User: How can a small helical binder cover a patch of aromatic and aliphatic side chains while also suiting the charged groups at its rim? The target is a PilT domain protein from Sphingobacteriaceae.

Target sequence: MDSKVFLDANFLLDFLLKRKGYDIAFQLLSLAQKRKIKAFTNPSIIQTISFYLQKNFDPTISKVLLLELLKILTIVETDQETILNALNSPIKDIEDAIHYYTVLKHQLDYLITNDIDFLKLDSSLISIKTPTDFLKLFQD

Starting minibinder: GITREDLERALIEFARNNAEEFNEEPREALMEAMEFLGILTEEEAEKMGRILAEVNEEALRERQ

Folding the sequences together gives this model.
């Protein structure tokens, strides 16, 4: 049974631009590439990482990277109902709230973040883990 | 669609036009990402990395 894992822009940029979290991001994406987990993201995250990719590369290079990344990731949609639920929630960071409610709507299992405040929302509904803590699940 | 030839041309032109910023570290990072994603095989990434390094070095010398 494959865990369904939501990945945000910072995680993906750590891999694509070899930032501080690169090694952990590489390992987690390797699990998705090997079909040991099912990795998800949403359209707004693709737009965000596209912006940063085009600051670092030209459009052709950026498009190739994104096309191949999307062979590993599945897009989940965020509809108006989900955004309204996020905005009416007590979660202060609007982007985090939208991600939280997107994960909830699509019944995904994990949300991956390094944000300390977001990690406090960990529950039986959605397991919110750092990339490092998530990877520990595959080491026993 | 984007062909392998299109990609290779874009990489070479980018390395030439951005030689100061696209130095060894970001170049190696891009080759690693392309290998991981399956865009290039390990052998292809090593070969392209050498080509881009030579293009980068030539571009920097020409600006001297």
């Amino acid at each position: 049974m494959d865990s369904k894992v939501f990945l945000d822009a910072n995680f993906l940029l750590d891999f694509l631009l070899k930032r501080k979290g690169y090694d952990i991001a590489f390992q987690l994406l390797s699990l998705a590439q090997k079909r040991k987990i099912k990795a998800f993201t949403n359209p707004s995250i693709i737009q965000t990482i596209s912006f940063y990719l085009q600051k670092n590369f030209d459009p052709t290079i950026s498009k190739v990277l994104l096309l191949e990344l999307l062979k590993i990731l599945t897009i989940v949609e965020t509809d108006q109902e989900t955004i309204l639920n996020a905005l009416n929630s007590p979660i202060k960071d609007i982007e985090d709230a939208i991600h939280y409610y997107t994960v909830l709507k699509h019944q995904l299992d994990y949300l991956i973040t390094n944000d300390i405040d977001f990690l406090k929302l960990d529950s039986s509904l959605i397991s919110i883990k750092t990339p490092t803590d998530f990877l520990k699940l595959f080491q026993d | 669609g984007i062909t392998r030839e299109d990609l290779e041309r874009a990489l070479i032109e980018f390395a030439r036009n951005n030689a100061e910023e696209f130095n060894e570290e970001p170049r190696e990072a891009l080759m690693e990402a392309m290998e991981f994603l399956g865009i290039l095989t390990e052998e292809e990434a090593e070969k392209m990395g050498r080509i881009l390094a030579e293009v980068n070095e030539e571009a920097l010398r020409e600006r001297q």

Model: It needs nonpolar side chains that fit the patch, with polar ones where water or a partner can reach them. All structures and outcomes here are computed predictions, untested by experiment.

User: Each step mutates the parent sequence, the best binder so far. Binder Leu7, Ala10 and Leu11 touch target Val64, Thr60 and Ile61 respectively, and Leu37 meets target Phe15, Leu65, Glu68 and Leu69. What does Leu7Phe+Ala10Lys+Leu11Gly+Leu37Glu do?

Model: It is predicted to be severely damaging, leaving no reliable bound arrangement. Burying a charge at 37 is a plausible cause, but the mutations cannot be separated.

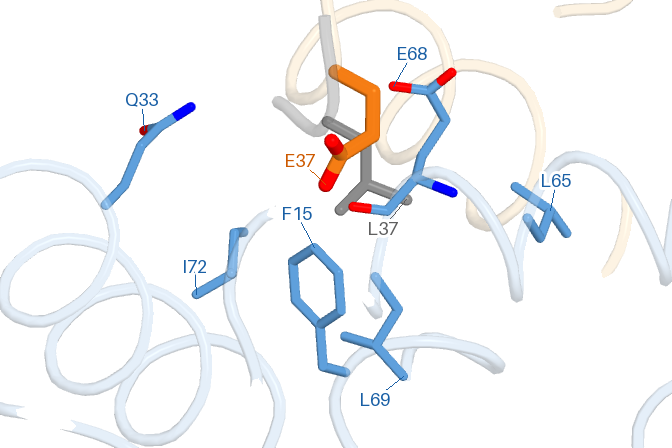
Leu37Glu near target Phe15, Leu65, Glu68 and Leu69, with the old side chain gray, the new one orange and target residues blue. Throughout, dashed lines are the polar contacts of just the one model drawn; the text counts only contacts that most of the models share.

User: Binder Met34 rests on target Leu65. What about Met34Phe?

Model: It is predicted to be tolerated, with no clear gain, so the parent sequence stays. The ring keeps target Leu65, and both it and binder Leu7 reach target Ile61, apparently to little effect.

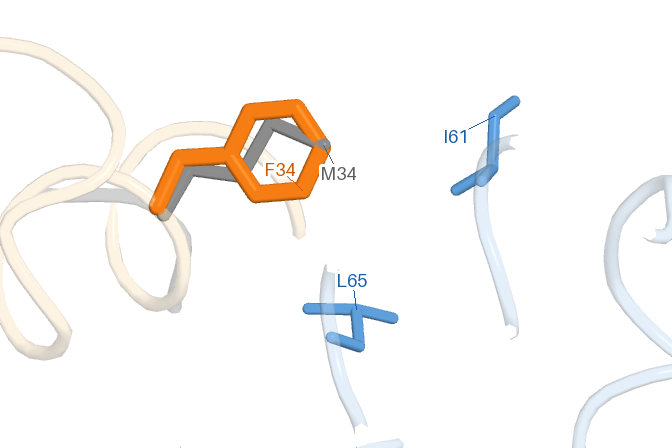
Met34Phe beside target Ile61 and Leu65.

User: Binder Phe36 lies against target Phe15, Phe26, Leu29, Ser30 and Gln33, and its backbone hydrogen bonds to that glutamine. How does Phe36Val fare?

Model: It is predicted to bind worse. Valine keeps the hydrogen bond but packs only against the two phenylalanines. Its shorter reach probably costs more than binder Glu32 gains by settling against target Tyr22.

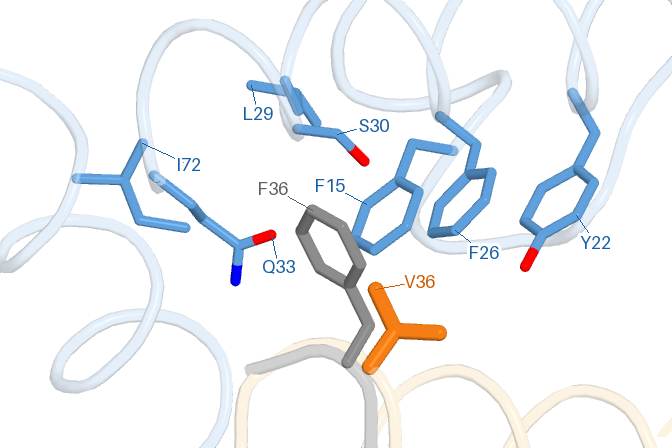
Phe36Val among target Phe15, Phe26, Leu29, Ser30 and Gln33.

User: And Leu7Gly, where the binder's leucine touches target Val64?

Model: The modelled interaction gets much weaker, and the binder's placement becomes uncertain. Glycine removes the side chain and favors helices poorly, so both packing and fold may suffer.

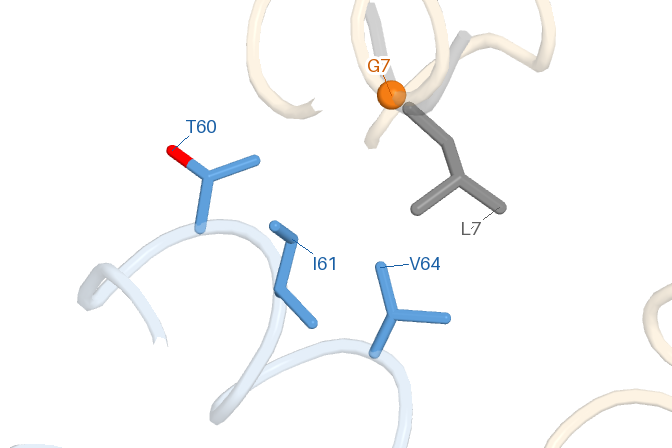
Leu7Gly near target Thr60, Ile61 and Val64.

User: Ala33, in the binder's second helix, touches target Phe15. What happens with Ala33Val?

Model: This is predicted to strengthen binding, and it enters the parent sequence. Valine keeps target Phe15 and adds Leu16, probably filling nonpolar space that a lone methyl leaves open.

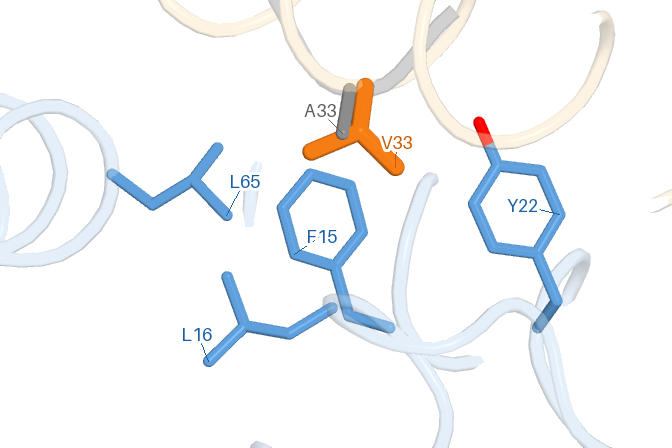
Ala33Val beside target Phe15, Leu16, Tyr22 and Leu65.

User: What about Phe22Tyr+Leu30Met+Glu32Ala+Met34Phe? Binder Phe22 grazes target Phe57, and Leu30 contacts target Phe57, Ile61 and Leu65. Glu32 forms a salt bridge with target Lys18 and a hydrogen bond with target Tyr22, while Met34 meets target Leu65.

Model: The variant is predicted to bind far worse. Ala32 loses both polar links, Met30 keeps only target Phe57, and Tyr22 has no lasting contact. Phe34 touches target Ile61 and Leu65, but binder Leu37 loses the latter. Met34Phe alone is tolerated earlier, so the other mutations or their combination seem likelier causes.

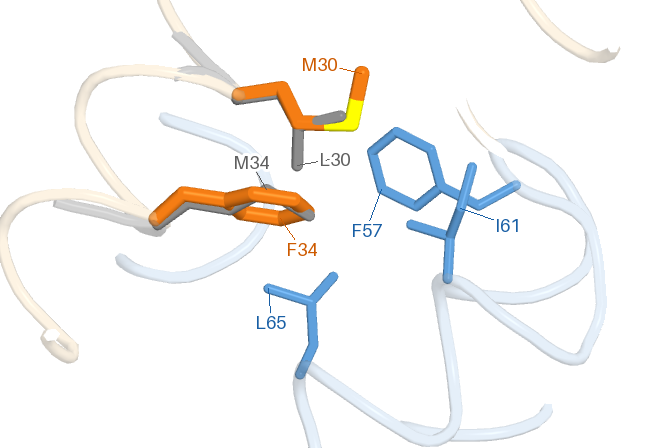
Leu30Met and Met34Phe against target Phe57, Ile61 and Leu65.

User: In Asn17Arg+Asn23Asp+Phe36Met+Lys47Glu, only binder Phe36 starts with steady contacts, in the patch around target Phe26. What is the result?

Model: The set is predicted to be advantageous, and all four mutations join the parent sequence. Arg17 forms a salt bridge with target Asp58, which binder Phe14 now also touches. Met36 keeps the ring's contacts, while Asp23 and Glu47 have no steady target partner. The charge pair may explain the gain, though it is not tested alone.

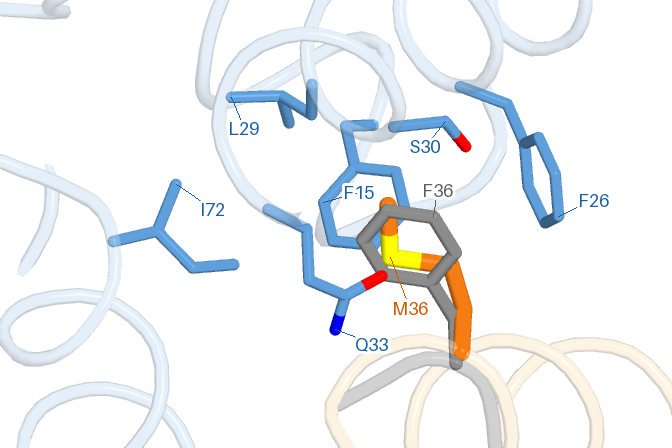
Phe36Met among target Phe15, Phe26, Leu29, Ser30 and Gln33.

User: Binder Ile2 touches target Lys63 and Val64, Phe14 covers target Asn56, Phe57, Asp58 and Ile61, and binder Ala29 and Glu32 both meet target Lys18. How does Ile2Asn+Phe14Leu+Ala29Val+Glu32Tyr do?

Model: It is predicted to weaken binding greatly. No dependable complex emerges, perhaps because an aromatic ring, a nonpolar contact and a salt bridge go together.

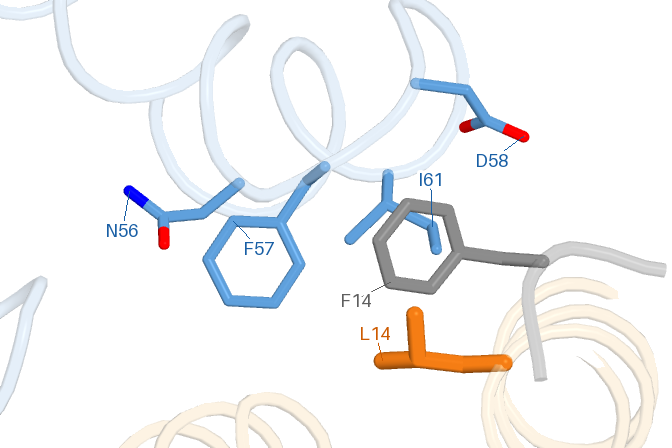
Phe14Leu beside target Asn56, Phe57, Asp58 and Ile61.

User: And Leu7Phe+Leu11Phe+Glu32Asn+Met36Leu? The old residues meet, in order, target Val64, Ile61, Lys18 and the Phe26 patch.

Model: Predicted binding is far worse, with the binder's position unresolved. Two new rings may crowd the first helix, and asparagine cannot replace glutamate's charge.

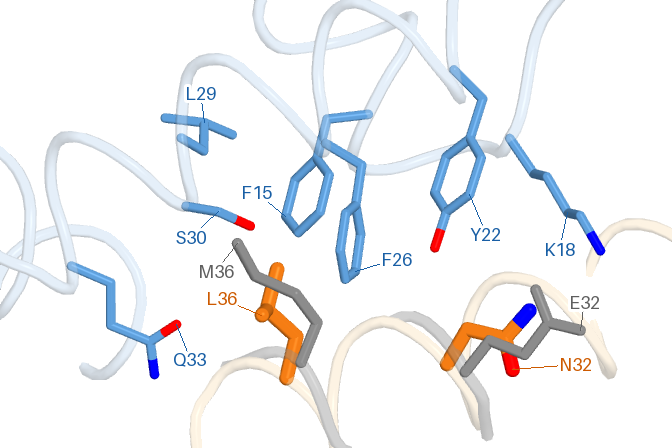
Met36Leu and Glu32Asn near target Phe15, Lys18, Tyr22 and Phe26.

User: Binder Asp6 brushes target Thr60, Leu7 and Leu11 sit on target Val64 and Ile61, and Ile39 meets target Val64, Leu65 and Glu68. What follows from Asp6Glu+Leu7Met+Leu11Glu+Ile39Thr?

Model: This step is predicted to be very damaging and yields no trustworthy contacts. Polar groups at 11 and 39 probably suit their largely nonpolar surroundings poorly.

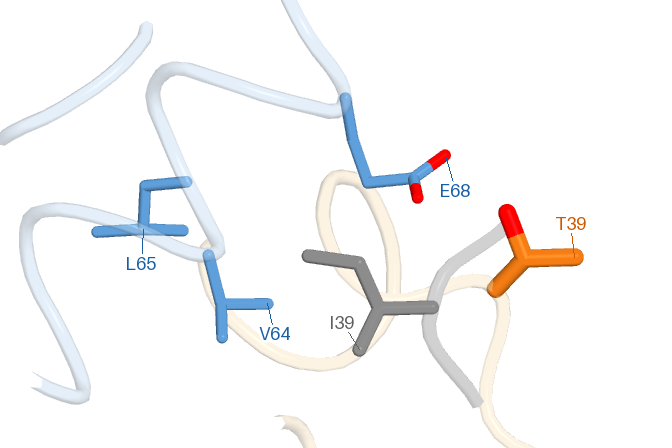
Ile39Thr, overlaid on the parent's pose, near target Val64, Leu65 and Glu68.

User: What about Phe22Met, at the binder loop residue that skims target Phe57?

Model: The modelled interaction gets weaker. Methionine finds no stable contact, and binder Leu30 loses target Leu65. The ring may help position its neighbors within the binder.

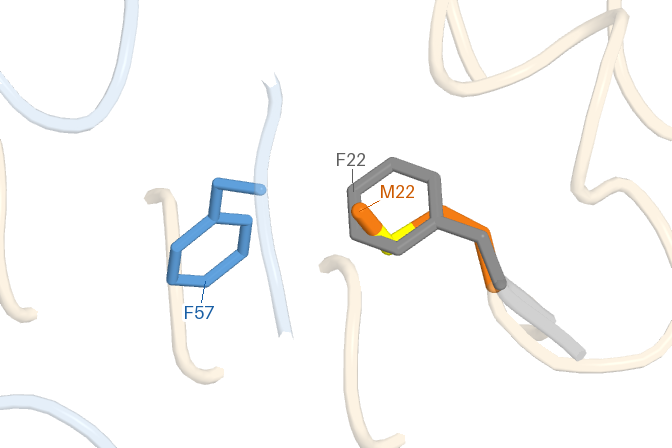
Phe22Met near target Phe57.

User: Binder Leu37 now touches target Phe15, Glu68 and Leu69. What does Leu37Phe do?

Model: It is predicted to bind much worse. The ring adds target Leu16, Leu65 and Ile72, yet binder Met34 and Ile39 both lose target Leu65. Its bulk probably disrupts the surrounding fit, so more contacts need not mean better packing.

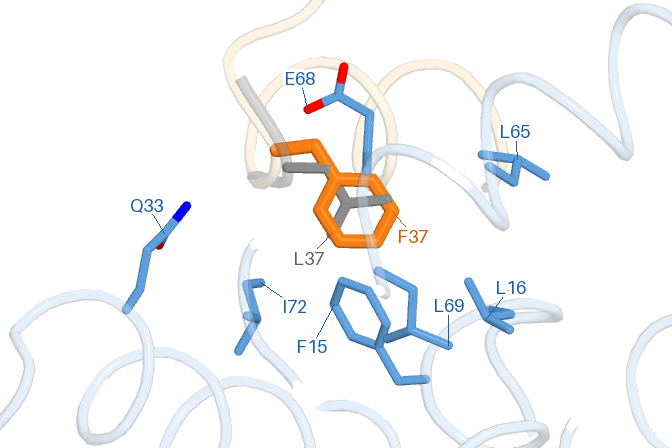
Leu37Phe among target Phe15, Leu16, Leu65, Glu68, Leu69 and Ile72.

User: And Met36Val, where the binder's methionine spans target Phe15, Phe26, Leu29, Ser30 and Gln33?

Model: Predicted binding is about unchanged, and the parent sequence keeps methionine. Valine holds only the two phenylalanines and loses the backbone hydrogen bond. Binder Leu30 gains target Ile61, while Leu37 loses target Leu69. Given the earlier Phe36Val result, valine's cost may depend on the surrounding sequence, but the contacts do not settle why.

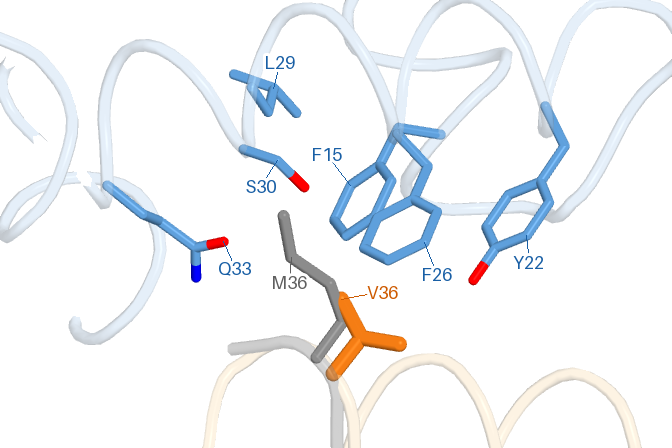
Met36Val near target Phe15, Phe26, Leu29, Ser30 and Gln33.

User: How does Leu7His fare, at the binder's contact with target Val64?

Model: It is predicted to weaken binding sharply, with no well-defined docking. Taken with Leu7Gly, this suggests that the position needs a nonpolar side chain of suitable shape.

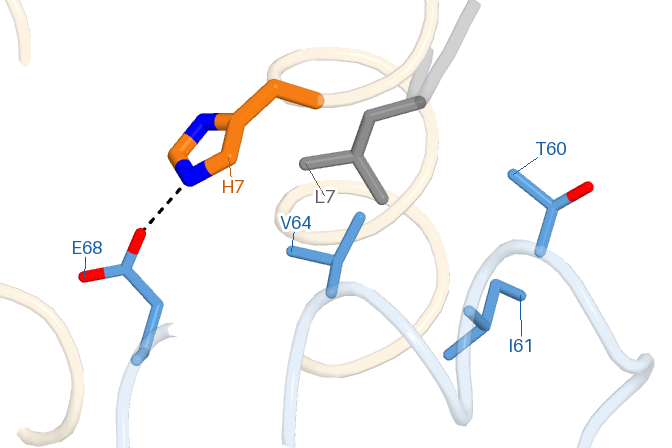
Leu7His near target Thr60, Ile61, Val64 and Glu68.

User: What about Leu11Asn+Phe22Trp+Leu30Lys+Leu37Val? Between them, these binder leucines cover target Phe15, Phe57, Ile61, Leu65, Glu68 and Leu69, while Phe22 just reaches target Phe57.

Model: The modelled interaction becomes far weaker, and the binder cannot be placed reliably. Burying an amide and a charge is a likely penalty, though the size changes may contribute.

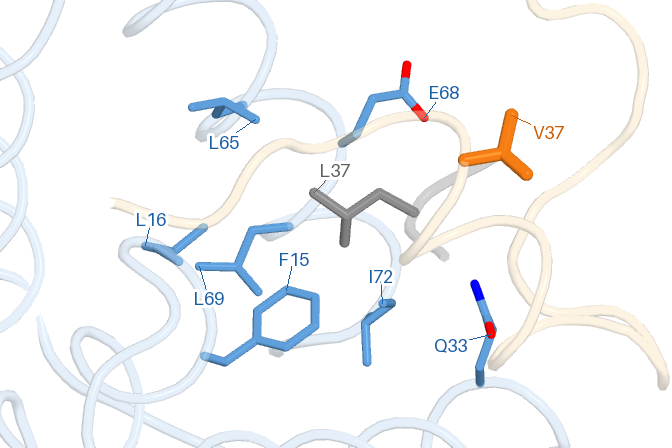
Leu37Val, overlaid on the parent's pose, near target Phe15, Leu65, Glu68 and Leu69.

User: Binder Ile2 meets target Lys63 and Val64, Glu32 pairs with target Lys18, and binder Met34 and Ile39 share target Leu65. What comes of Ile2Leu+Glu32Asp+Met34Lys+Ile39Thr?

Model: It is predicted to be highly damaging, with no convincing bound geometry. Lysine and threonine may be too polar to cover target Leu65.

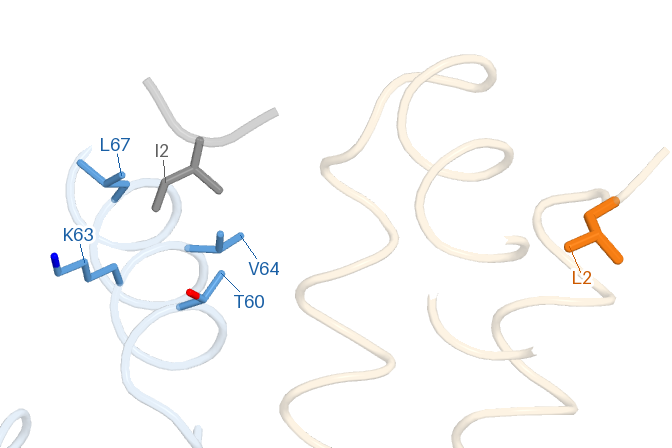
Ile2Leu, overlaid on the parent's pose, near target Thr60, Lys63, Val64 and Leu67.

User: And Leu11Ile+Phe14Tyr+Val33Ile+Met36Phe? Binder Leu11 and Phe14 share target Ile61, Val33 touches target Phe15 and Leu16, and Met36 covers the target's Phe26 patch.

Model: This is predicted to bind worse. Ile11 and Phe36 preserve the old contacts, and Ile33 adds target Tyr22. Tyr14 hydrogen bonds to the backbone of target Asn56 but loses target Asp58. These modest shifts do not clearly explain the decline.

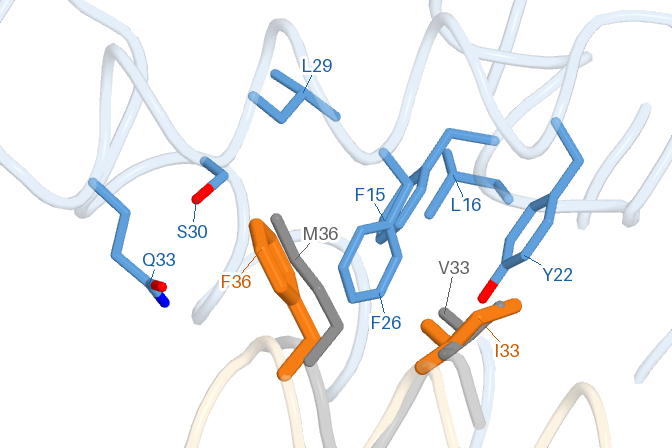
Met36Phe and Val33Ile near target Phe15, Leu16, Tyr22 and Phe26.

User: Binder Arg17 and Glu32 pair with target Asp58 and Lys18, Phe22 borders target Phe57, and Met36 lies by target Phe26. What does Arg17Ile+Phe22Ile+Glu32Pro+Met36Ile give?

Model: A large loss of binding is predicted, without a credible complex. Both charges disappear, and proline may distort the second helix.

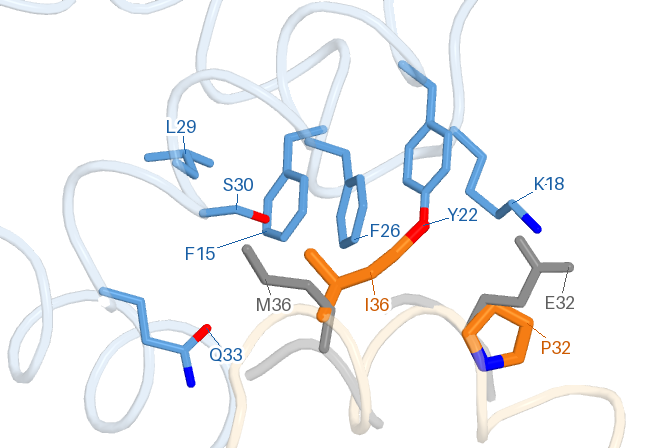
Met36Ile and Glu32Pro near target Phe15, Lys18, Tyr22 and Phe26.

User: Which design is best overall?

Model: The one carrying Asn17Arg+Asn23Asp+Ala33Val+Phe36Met+Lys47Glu. It is predicted to bind far better than the start, with a confidently modelled interface.

Final sequence: GITREDLERALIEFARRNAEEFDEEPREALMEVMEMLGILTEEEAEEMGRILAEVNEEALRERQ

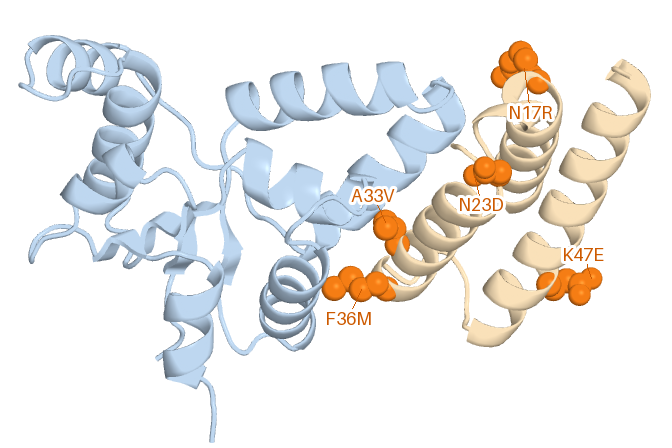
The final complex, with the target pale blue, the binder pale orange and side chains that differ from the start as orange spheres.

User: What does this target want from a binder?

Model: The predictions favor a closely fitted nonpolar center. Binder Ile2, Leu7, Leu11 and Phe14 cover the stretch from target Asn56 to Val64, while binder Leu30, Met34 and Ile39 surround target Leu65. Around target Phe15, they favor the binder's valine over alanine at 33, leucine over phenylalanine at 37, and methionine at 36, where valine is tolerated in the final background. Binder position 34 accepts phenylalanine in the starting background, and 22 prefers phenylalanine to methionine.

At the rim, the favored design sets binder Arg17 against target Asp58 and binder Glu32 against target Lys18, though neither pair is tested alone. The predictions argue directly against glycine or histidine at binder position 7 and phenylalanine at 37. Less certainly, because the evidence comes from combined mutations, they disfavor proline in the second helix and polar or charged side chains at 11, 30, 34, 37 and 39.